Q: The target is a thioredoxin family protein from Evansella clarkii.

Target sequence: MMLNCFLWEGKILKKINSGRELSKIIEDSREPLLVYAFTPMCGTCRLAKQLLVVLEQTEGVPAIIEIDINYFKEEAAKWEISSVPCLLYIENSELRDKVYAFESVTKLYSFAKEQ

Starting minibinder: NEEELRKQLDFAKFLLALFKYIIQLAELGKENYSEEEIEFLIGLFYDALKELDKSTVEKFLKQVEKVEAESPLAKYIKRRMIRQVKEVIEEKAQ

A model of the two together, with the target as the first chain:
Amino acid sequence: MMLNCFLWEGKILKKINSGRELSKIIEDSREPLLVYAFTPMCGTCRLAKQLLVVLEQTEGVPAIIEIDINYFKEEAAKWEISSVPCLLYIENSELRDKVYAFESVTKLYSFAKEQ
Amino acid sequence: NEEELRKQLDFAKFLLALFKYIIQLAELGKENYSEEEIEFLIGLFYDALKELDKSTVEKFLKQVEKVEAESPLAKYIKRRMIRQVKEVIEEKAQ
Repeated sequence: MMLNCFLWEGKILKKINSGRELSKIIEDSREPLLVYAFTPMCGTCRLAKQLLVVLEQTEGVPAIIEIDINYFKEEAAKWEISSVPCLLYIENSELRDKVYAFESVTKLYSFAKEQ
Repeated sequence: NEEELRKQLDFAKFLLALFKYIIQLAELGKENYSEEEIEFLIGLFYDALKELDKSTVEKFLKQVEKVEAESPLAKYIKRRMIRQVKEVIEEKAQ
């Protein structure tokens, strides 16, 4: 995703490339998981990702993976993802909540930490 | 109460990480970011500072003053953001 890694080394989100891989991670996870849904054509998604990189480094925040929703149409329908960027909170293999509000770091922080 | 203080301090740690990230973007220069992107993050940082109580913002100020900034742009951004932190402290005057 980010091509210049020197200042961002270890500060990138893990990208999941297939529905099979995503399903396995969700099924195997005993901890909450955050899933970031984006598209390459989304103008605000780059800014949203920058916030999420910082957020993932914060103690107590679940792991964050990113998916290009164009390749996850079944998941988009199942989770009723109506727009991007979208952050989904998944626990016990089920969607608990989702948020589209990337204009407030306070809301994203609370969403990630206080489920 | 102690739980609320802990939440304040934890949120301040997140804001310190965000502050450092913004400085890193400024160090990279215009080839790697747009001014609009930096301004967006600075605006989010400023709004979030208002969620902290005065004593926490005062401790936060001491931490951000220690963050190194080397390039002219990063030094400018750091001074500007520190001014915002001081402004929030003044707005919370008792």

A: All structures and outcomes here are computed predictions, not laboratory measurements.

Q: What does Q24S/F45W/E51D do to the binder?

A: It ranks higher and becomes the reference, the design that the next replacements build on. Binder S24 trades a hydrogen bond to target K11 for packing against F6. The shorter D51 still rests on target T106 and adds a hydrogen bond to it, which may contribute. Binder W45 makes no lasting contact.

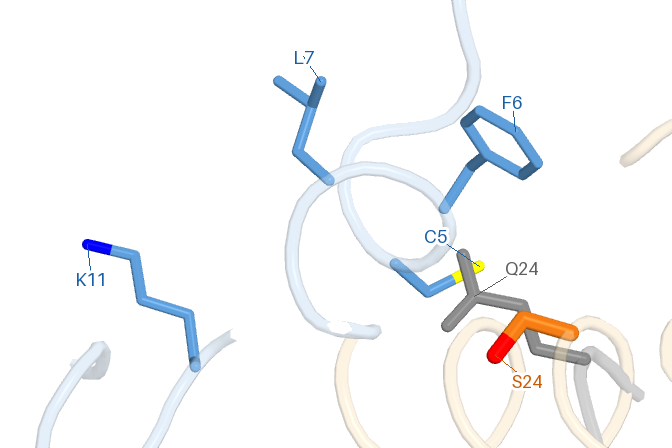
Q24S is shown with the old side chain gray, the new one orange, and target C5, F6, L7 and K11 blue. Each close-up shows one of several predicted models, with close polar atoms joined by dashes; the text counts only contacts that most of the models share.

Q: What about F14I/F40Y?

A: Predicted binding is greatly reduced. In binder helix 1, F14 spans target V54, L55, T58, V105 and Y109, while isoleucine reaches only V54 and Y109, suggesting that this largely nonpolar patch needs the broad ring. Binder position 40 also loses target L47, and the pose shifts.

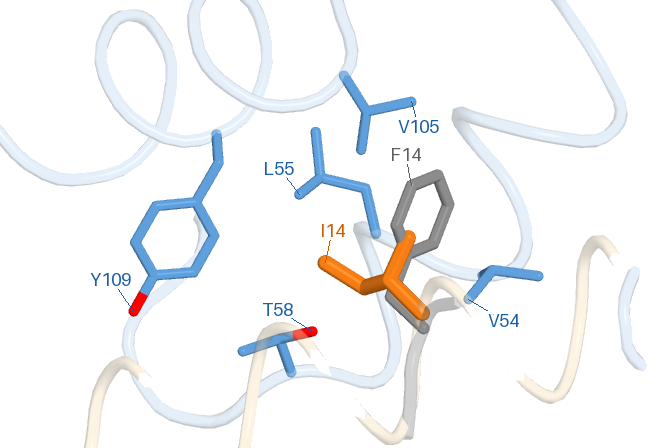
F14I is shown near target V54, L55, T58, V105 and Y109, with the old binder laid onto the new pose.

Q: How does E37D/A48K/E68Y fare?

A: It ranks far lower, with no reliable placement on the target. In the reference, binder E37 forms a salt bridge with target R46, and binder A48 lies against target V105. A long, charged lysine may fit poorly beside that valine, though this step cannot separate the replacements.

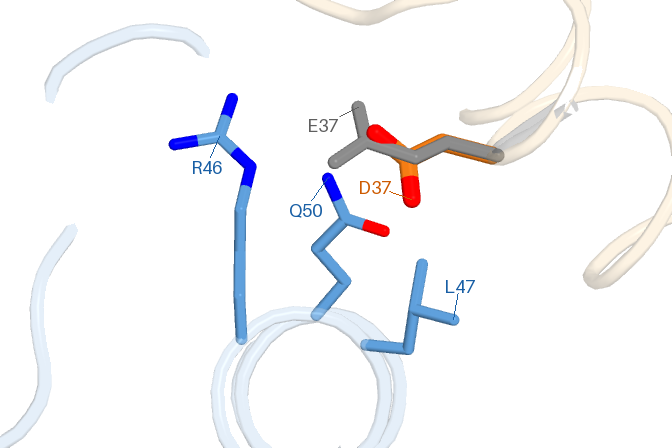
E37D is overlaid on the earlier pose beside target R46, L47 and Q50.

Q: And K7L/F11W/E68Q?

A: This is expected to hurt badly, and no dependable complex emerges. Of these binder residues, only F11 has steady contacts in the reference, with target T106 and Y109. The larger tryptophan may not fit there.

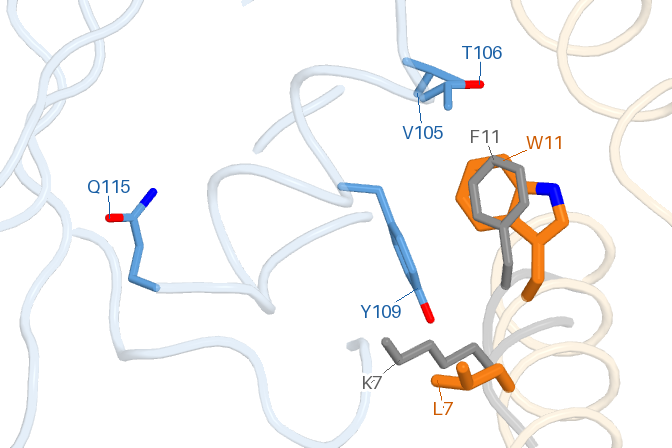
F11W and K7L appear with target V105, T106, Y109 and Q115.

Q: What happens with L18D/S24V/V67W?

A: It is predicted to be strongly deleterious, leaving the binding mode uncertain. Binder L18 normally sits against target L51 and V54. Burying aspartate's charge between those hydrophobic side chains is a likely cost.

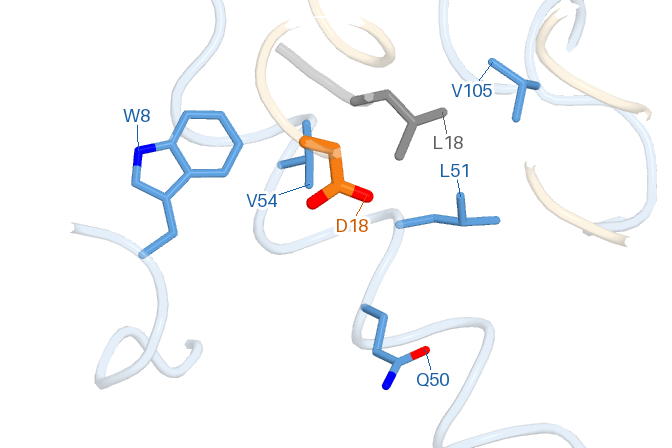
L18D is superimposed on the earlier pose near target L51, V54 and V105.

Q: What comes of A17W/L18Y/E37Y?

A: The design ranks much lower. Binder W17 touches target W8, as alanine does. Binder Y18 keeps target L51 but exchanges V54 for V105, and the uncharged Y37 gives up the salt bridge to target R46. Both the altered packing and the lost charge pair could matter.

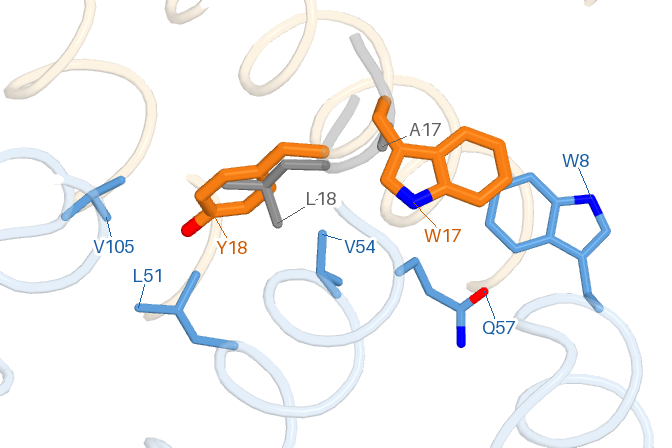
L18Y and A17W are drawn with target W8, L51, V54, Q57 and V105.

Q: How about F11L/K20R/L41M?

A: Predicted binding is reduced. Binder L11 still meets target T106 and Y109, but the backbone hydrogen bond to Y109 disappears. In helix 2, binder residue 41 moves from target L51 to the polar Q50, perhaps a poorer partner for a hydrophobic side chain. Binder position 20 stays unengaged.

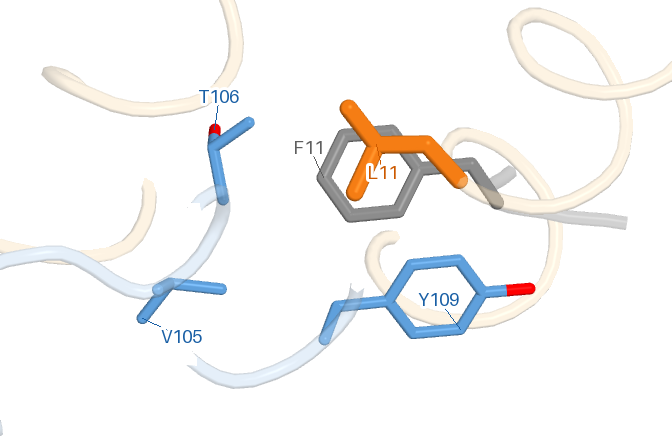
F11L is shown beside target V105, T106 and Y109.

Q: What is the effect of L15V/Y21F/E37D?

A: Predicted binding is essentially unchanged, so the reference stays. Binder F21 keeps tyrosine's packing on target W8, Q50 and V54, suggesting the hydroxyl is dispensable here. Binder D37 retains the salt bridge to target R46, which makes E37D a less likely culprit in the earlier step with A48K.

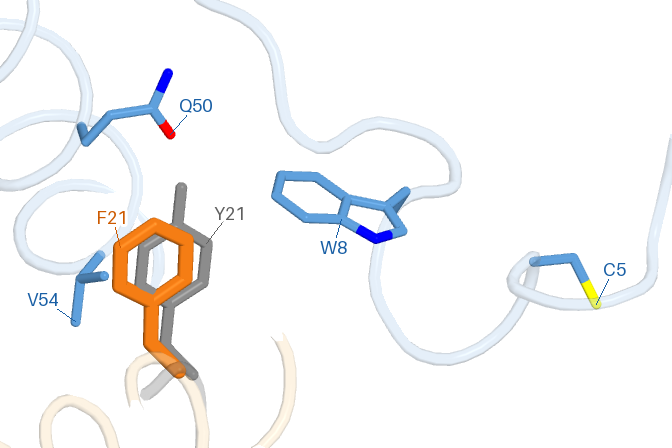
Y21F appears among target C5, W8, Q50 and V54.

Q: And F11K/F14W/A17L?

A: It is predicted to impair binding severely, and the binder cannot be placed with confidence. Both phenylalanines that meet target Y109 are replaced, one by a charge and one by a larger ring. That probably disrupts their packing and obscures whatever A17L does near target W8.

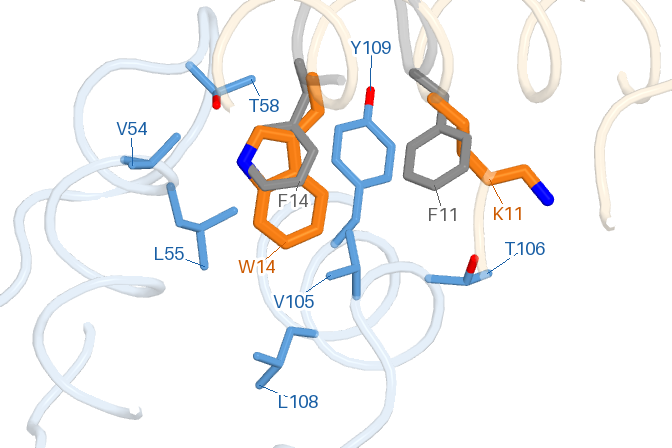
F14W and F11K are shown with target V54, L55, T58, T106 and Y109.

Q: What does N32K/F40T/E90K do?

A: It ranks higher and is carried forward as the reference. Binder T40 keeps contact with target L47 using a smaller side chain, loop residue 32 loses its backbone hydrogen bond to target R46, and binder K90 has no steady partner. Elsewhere, binder L18, E27 and L41 gain target V105, C5 and L47 respectively, while binder E37 and L44 lose some packing. These mixed changes do not clearly explain the gain.

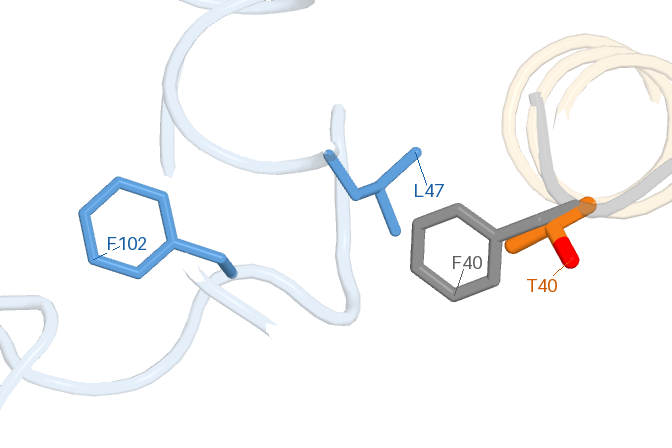
F40T is drawn beside target L47 and F102.

Q: Where does L18W/L28V/Y33F rank?

A: Far lower than the new reference. Binder L18 reaches target L51, V54 and V105, whereas tryptophan keeps only L51. As with tyrosine, a bulky ring seems a poor match for this spot. Binder F33 gains packing on target R46 and Q50, evidently without compensating.

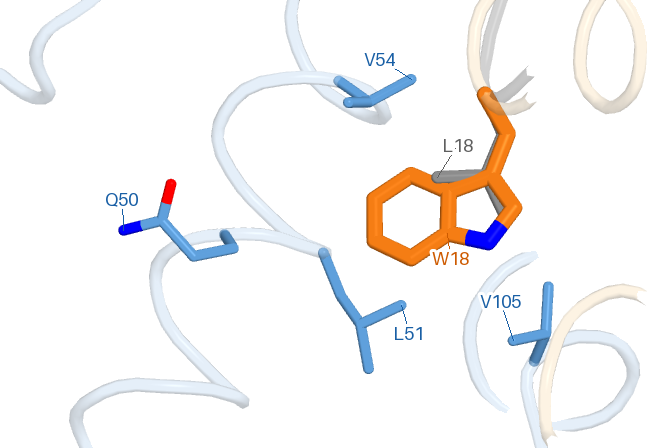
L18W appears with target Q50, L51, V54 and V105.

Q: What about F14K/L18V/L25Q?

A: Predicted binding is sharply reduced, with no trustworthy pose. Lysine brings a charge to the patch around target V54, L55 and V105, and valine shortens the neighboring binder residue 18. Together they plausibly undermine the hydrophobic center of the interface.

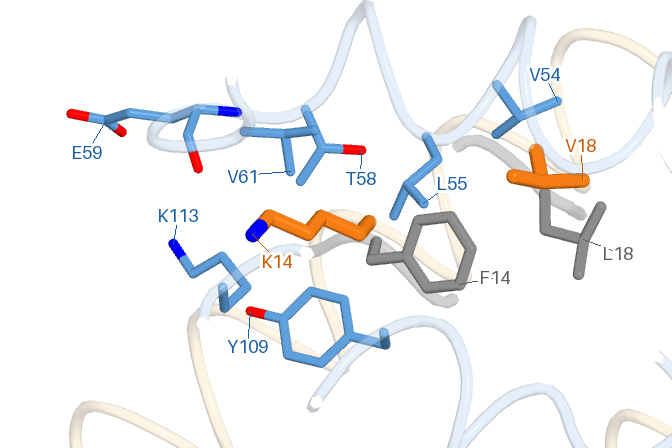
F14K and L18V are laid onto the earlier pose near target V54, L55, T58 and Y109.

Q: How does A17L/K20M fare?

A: Predicted binding is improved, and this becomes the reference. Binder A17 and K20 only graze the target. Now L17 packs against target W8, Q57 and T58, while M20 lies against target N4 and forms a backbone hydrogen bond with it. These nonpolar side chains appear to extend the contact surface of helix 1, though neither can be credited alone.

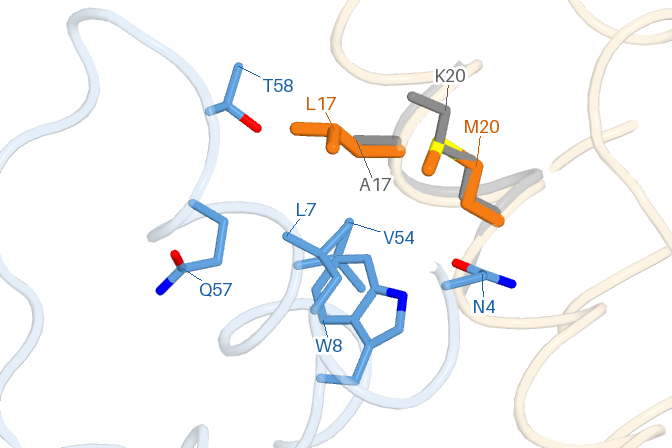
A17L and K20M are shown with target N4, W8, Q57 and T58.

Q: And L17F/L41Q/E70K?

A: That step is expected to hurt. Binder F17 loses leucine's contacts and merely brushes target V54, perhaps because the rigid ring cannot settle in the same space. The polar Q41 keeps target L47 but loses L51. The pose also shifts, separating binder F14 from target T58.

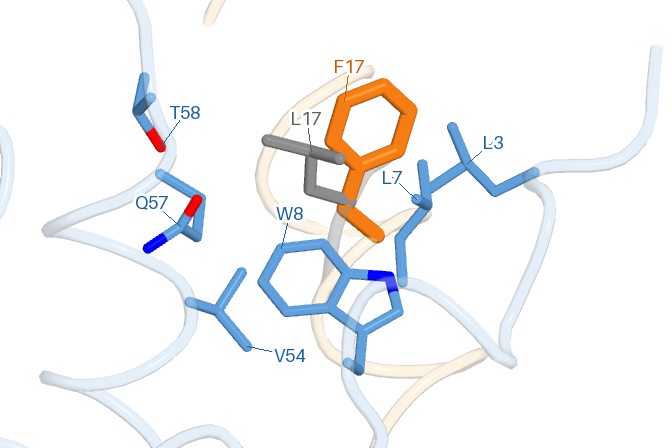
L17F is drawn near target W8, V54, Q57 and T58.

Q: What follows from S24K/E27D/L44Q?

A: The design ranks lower. Binder positions 24 and 27 both let go of target C5, although K24 finds target W8. Binder Q44 trades packing on target L51 and E103 for V105 and a hydrogen bond to the F102 backbone. With binder L17 and M20 also losing contacts, the new interactions seem insufficient.

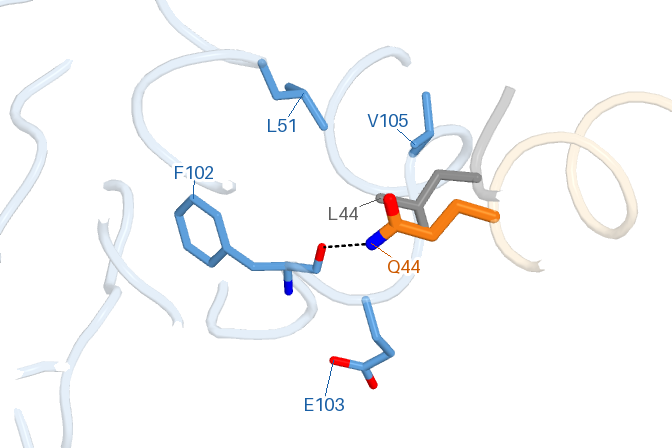
L44Q appears with target L51, F102, E103 and V105.

Q: What happens with F14V/A48F?

A: It is predicted to be highly deleterious, and no convincing arrangement is found. Valine is probably too small to cover the target patch from V54 to Y109. Phenylalanine at binder position 48 may also crowd target V105 and T106, which alanine only skims.

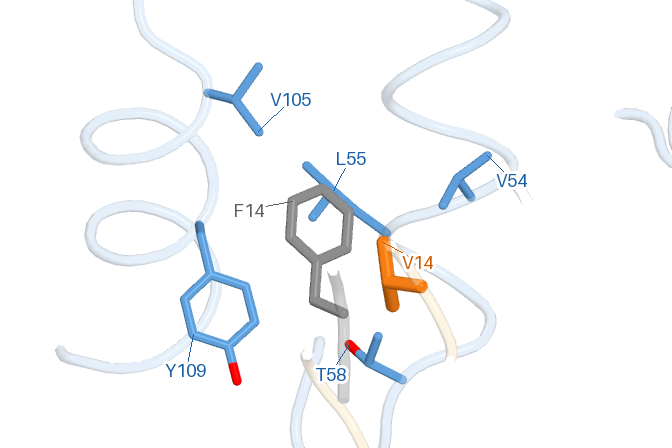
F14V is shown with target V54, L55, T58, V105 and Y109.

Q: How about L44I/A48E/D51L?

A: This ranks far lower. Binder E48 gains hydrogen bonds to target T106 and the V105 backbone, but D51L removes an existing bond to T106. Binder residues 41 and 44 both lose packing on target L51. The new bonds may not repay those losses and the cost of partly burying a carboxylate.

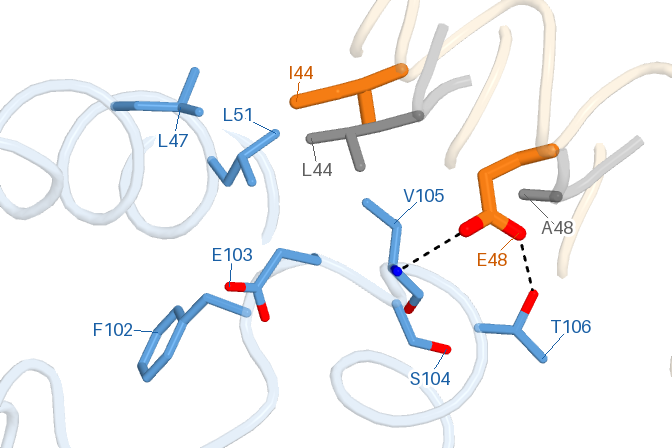
L44I and A48E are drawn near target L47, L51, V105 and T106.

Q: What does F11E/Y21T/E37Q do?

A: It is predicted to impair binding greatly. Binder E11 hydrogen-bonds to target T106 but offers Y109 no aromatic surface. The small T21 keeps only target V54, losing W8 and Q50, and the neutral Q37 cannot form the salt bridge to target R46. Any of these could contribute.

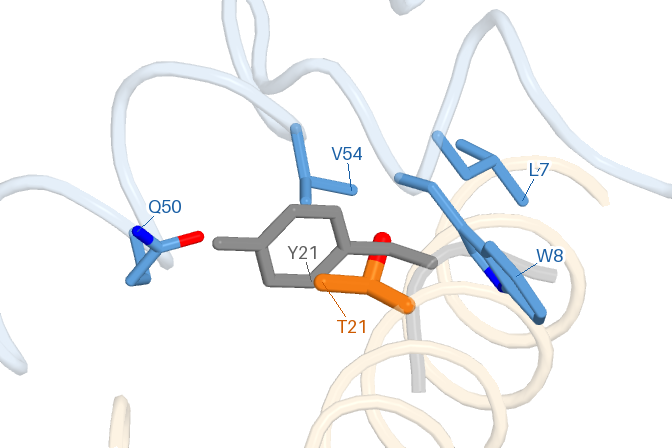
Y21T appears beside target L7, W8, Q50 and V54.

Q: Which design ranks highest overall?

A: The one carrying Q24S/F45W/E51D, N32K/F40T/E90K and A17L/K20M. It ranks far higher than the start, and its interface is predicted with confidence.

Final sequence: NEEELRKQLDFAKFLLLLFMYIISLAELGKEKYSEEEIETLIGLWYDALKDLDKSTVEKFLKQVEKVEAESPLAKYIKRRMIRQVKEVIKEKAQ

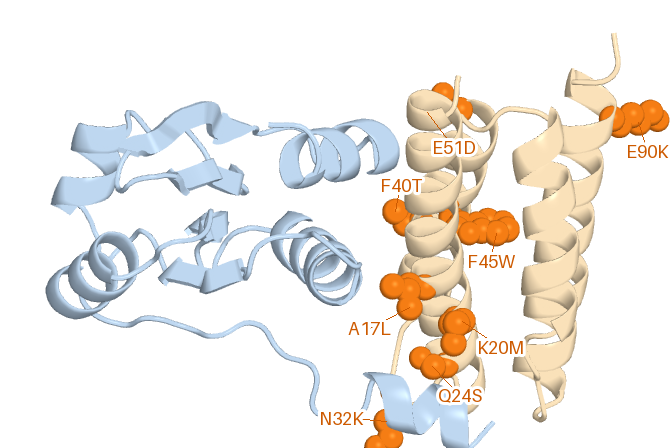
The whole final complex shows the target in pale blue and the binder in pale orange, with side chains that differ from the start as orange spheres.

Q: What does this target want from a binder?

A: The predictions favor a closely fitted hydrophobic face on binder helix 1: F11 against target T106 and Y109, F14 across target V54, L55, T58, V105 and Y109, and L18 on target L51 and V54. They also favor an aromatic ring at binder position 21, with L17 and M20 together extending the face toward target W8 and N4. Binder S24 and E27 add contact with target C5.

On helix 2, they favor leucines at 41 and 44 beside target L51, an acidic residue at 37 for target R46, and aspartate at 51 to hydrogen-bond with target T106. Threonine serves at binder position 40, and 48 seems best left small.

Because the replacements come in groups, these individual preferences are inferences. The predictions argue against charges at binder positions 11, 14 and 18, smaller or larger substitutes for F11 and F14, aromatic rings at 17 or 18, and giving up hydrophobic packing for extra hydrogen bonds.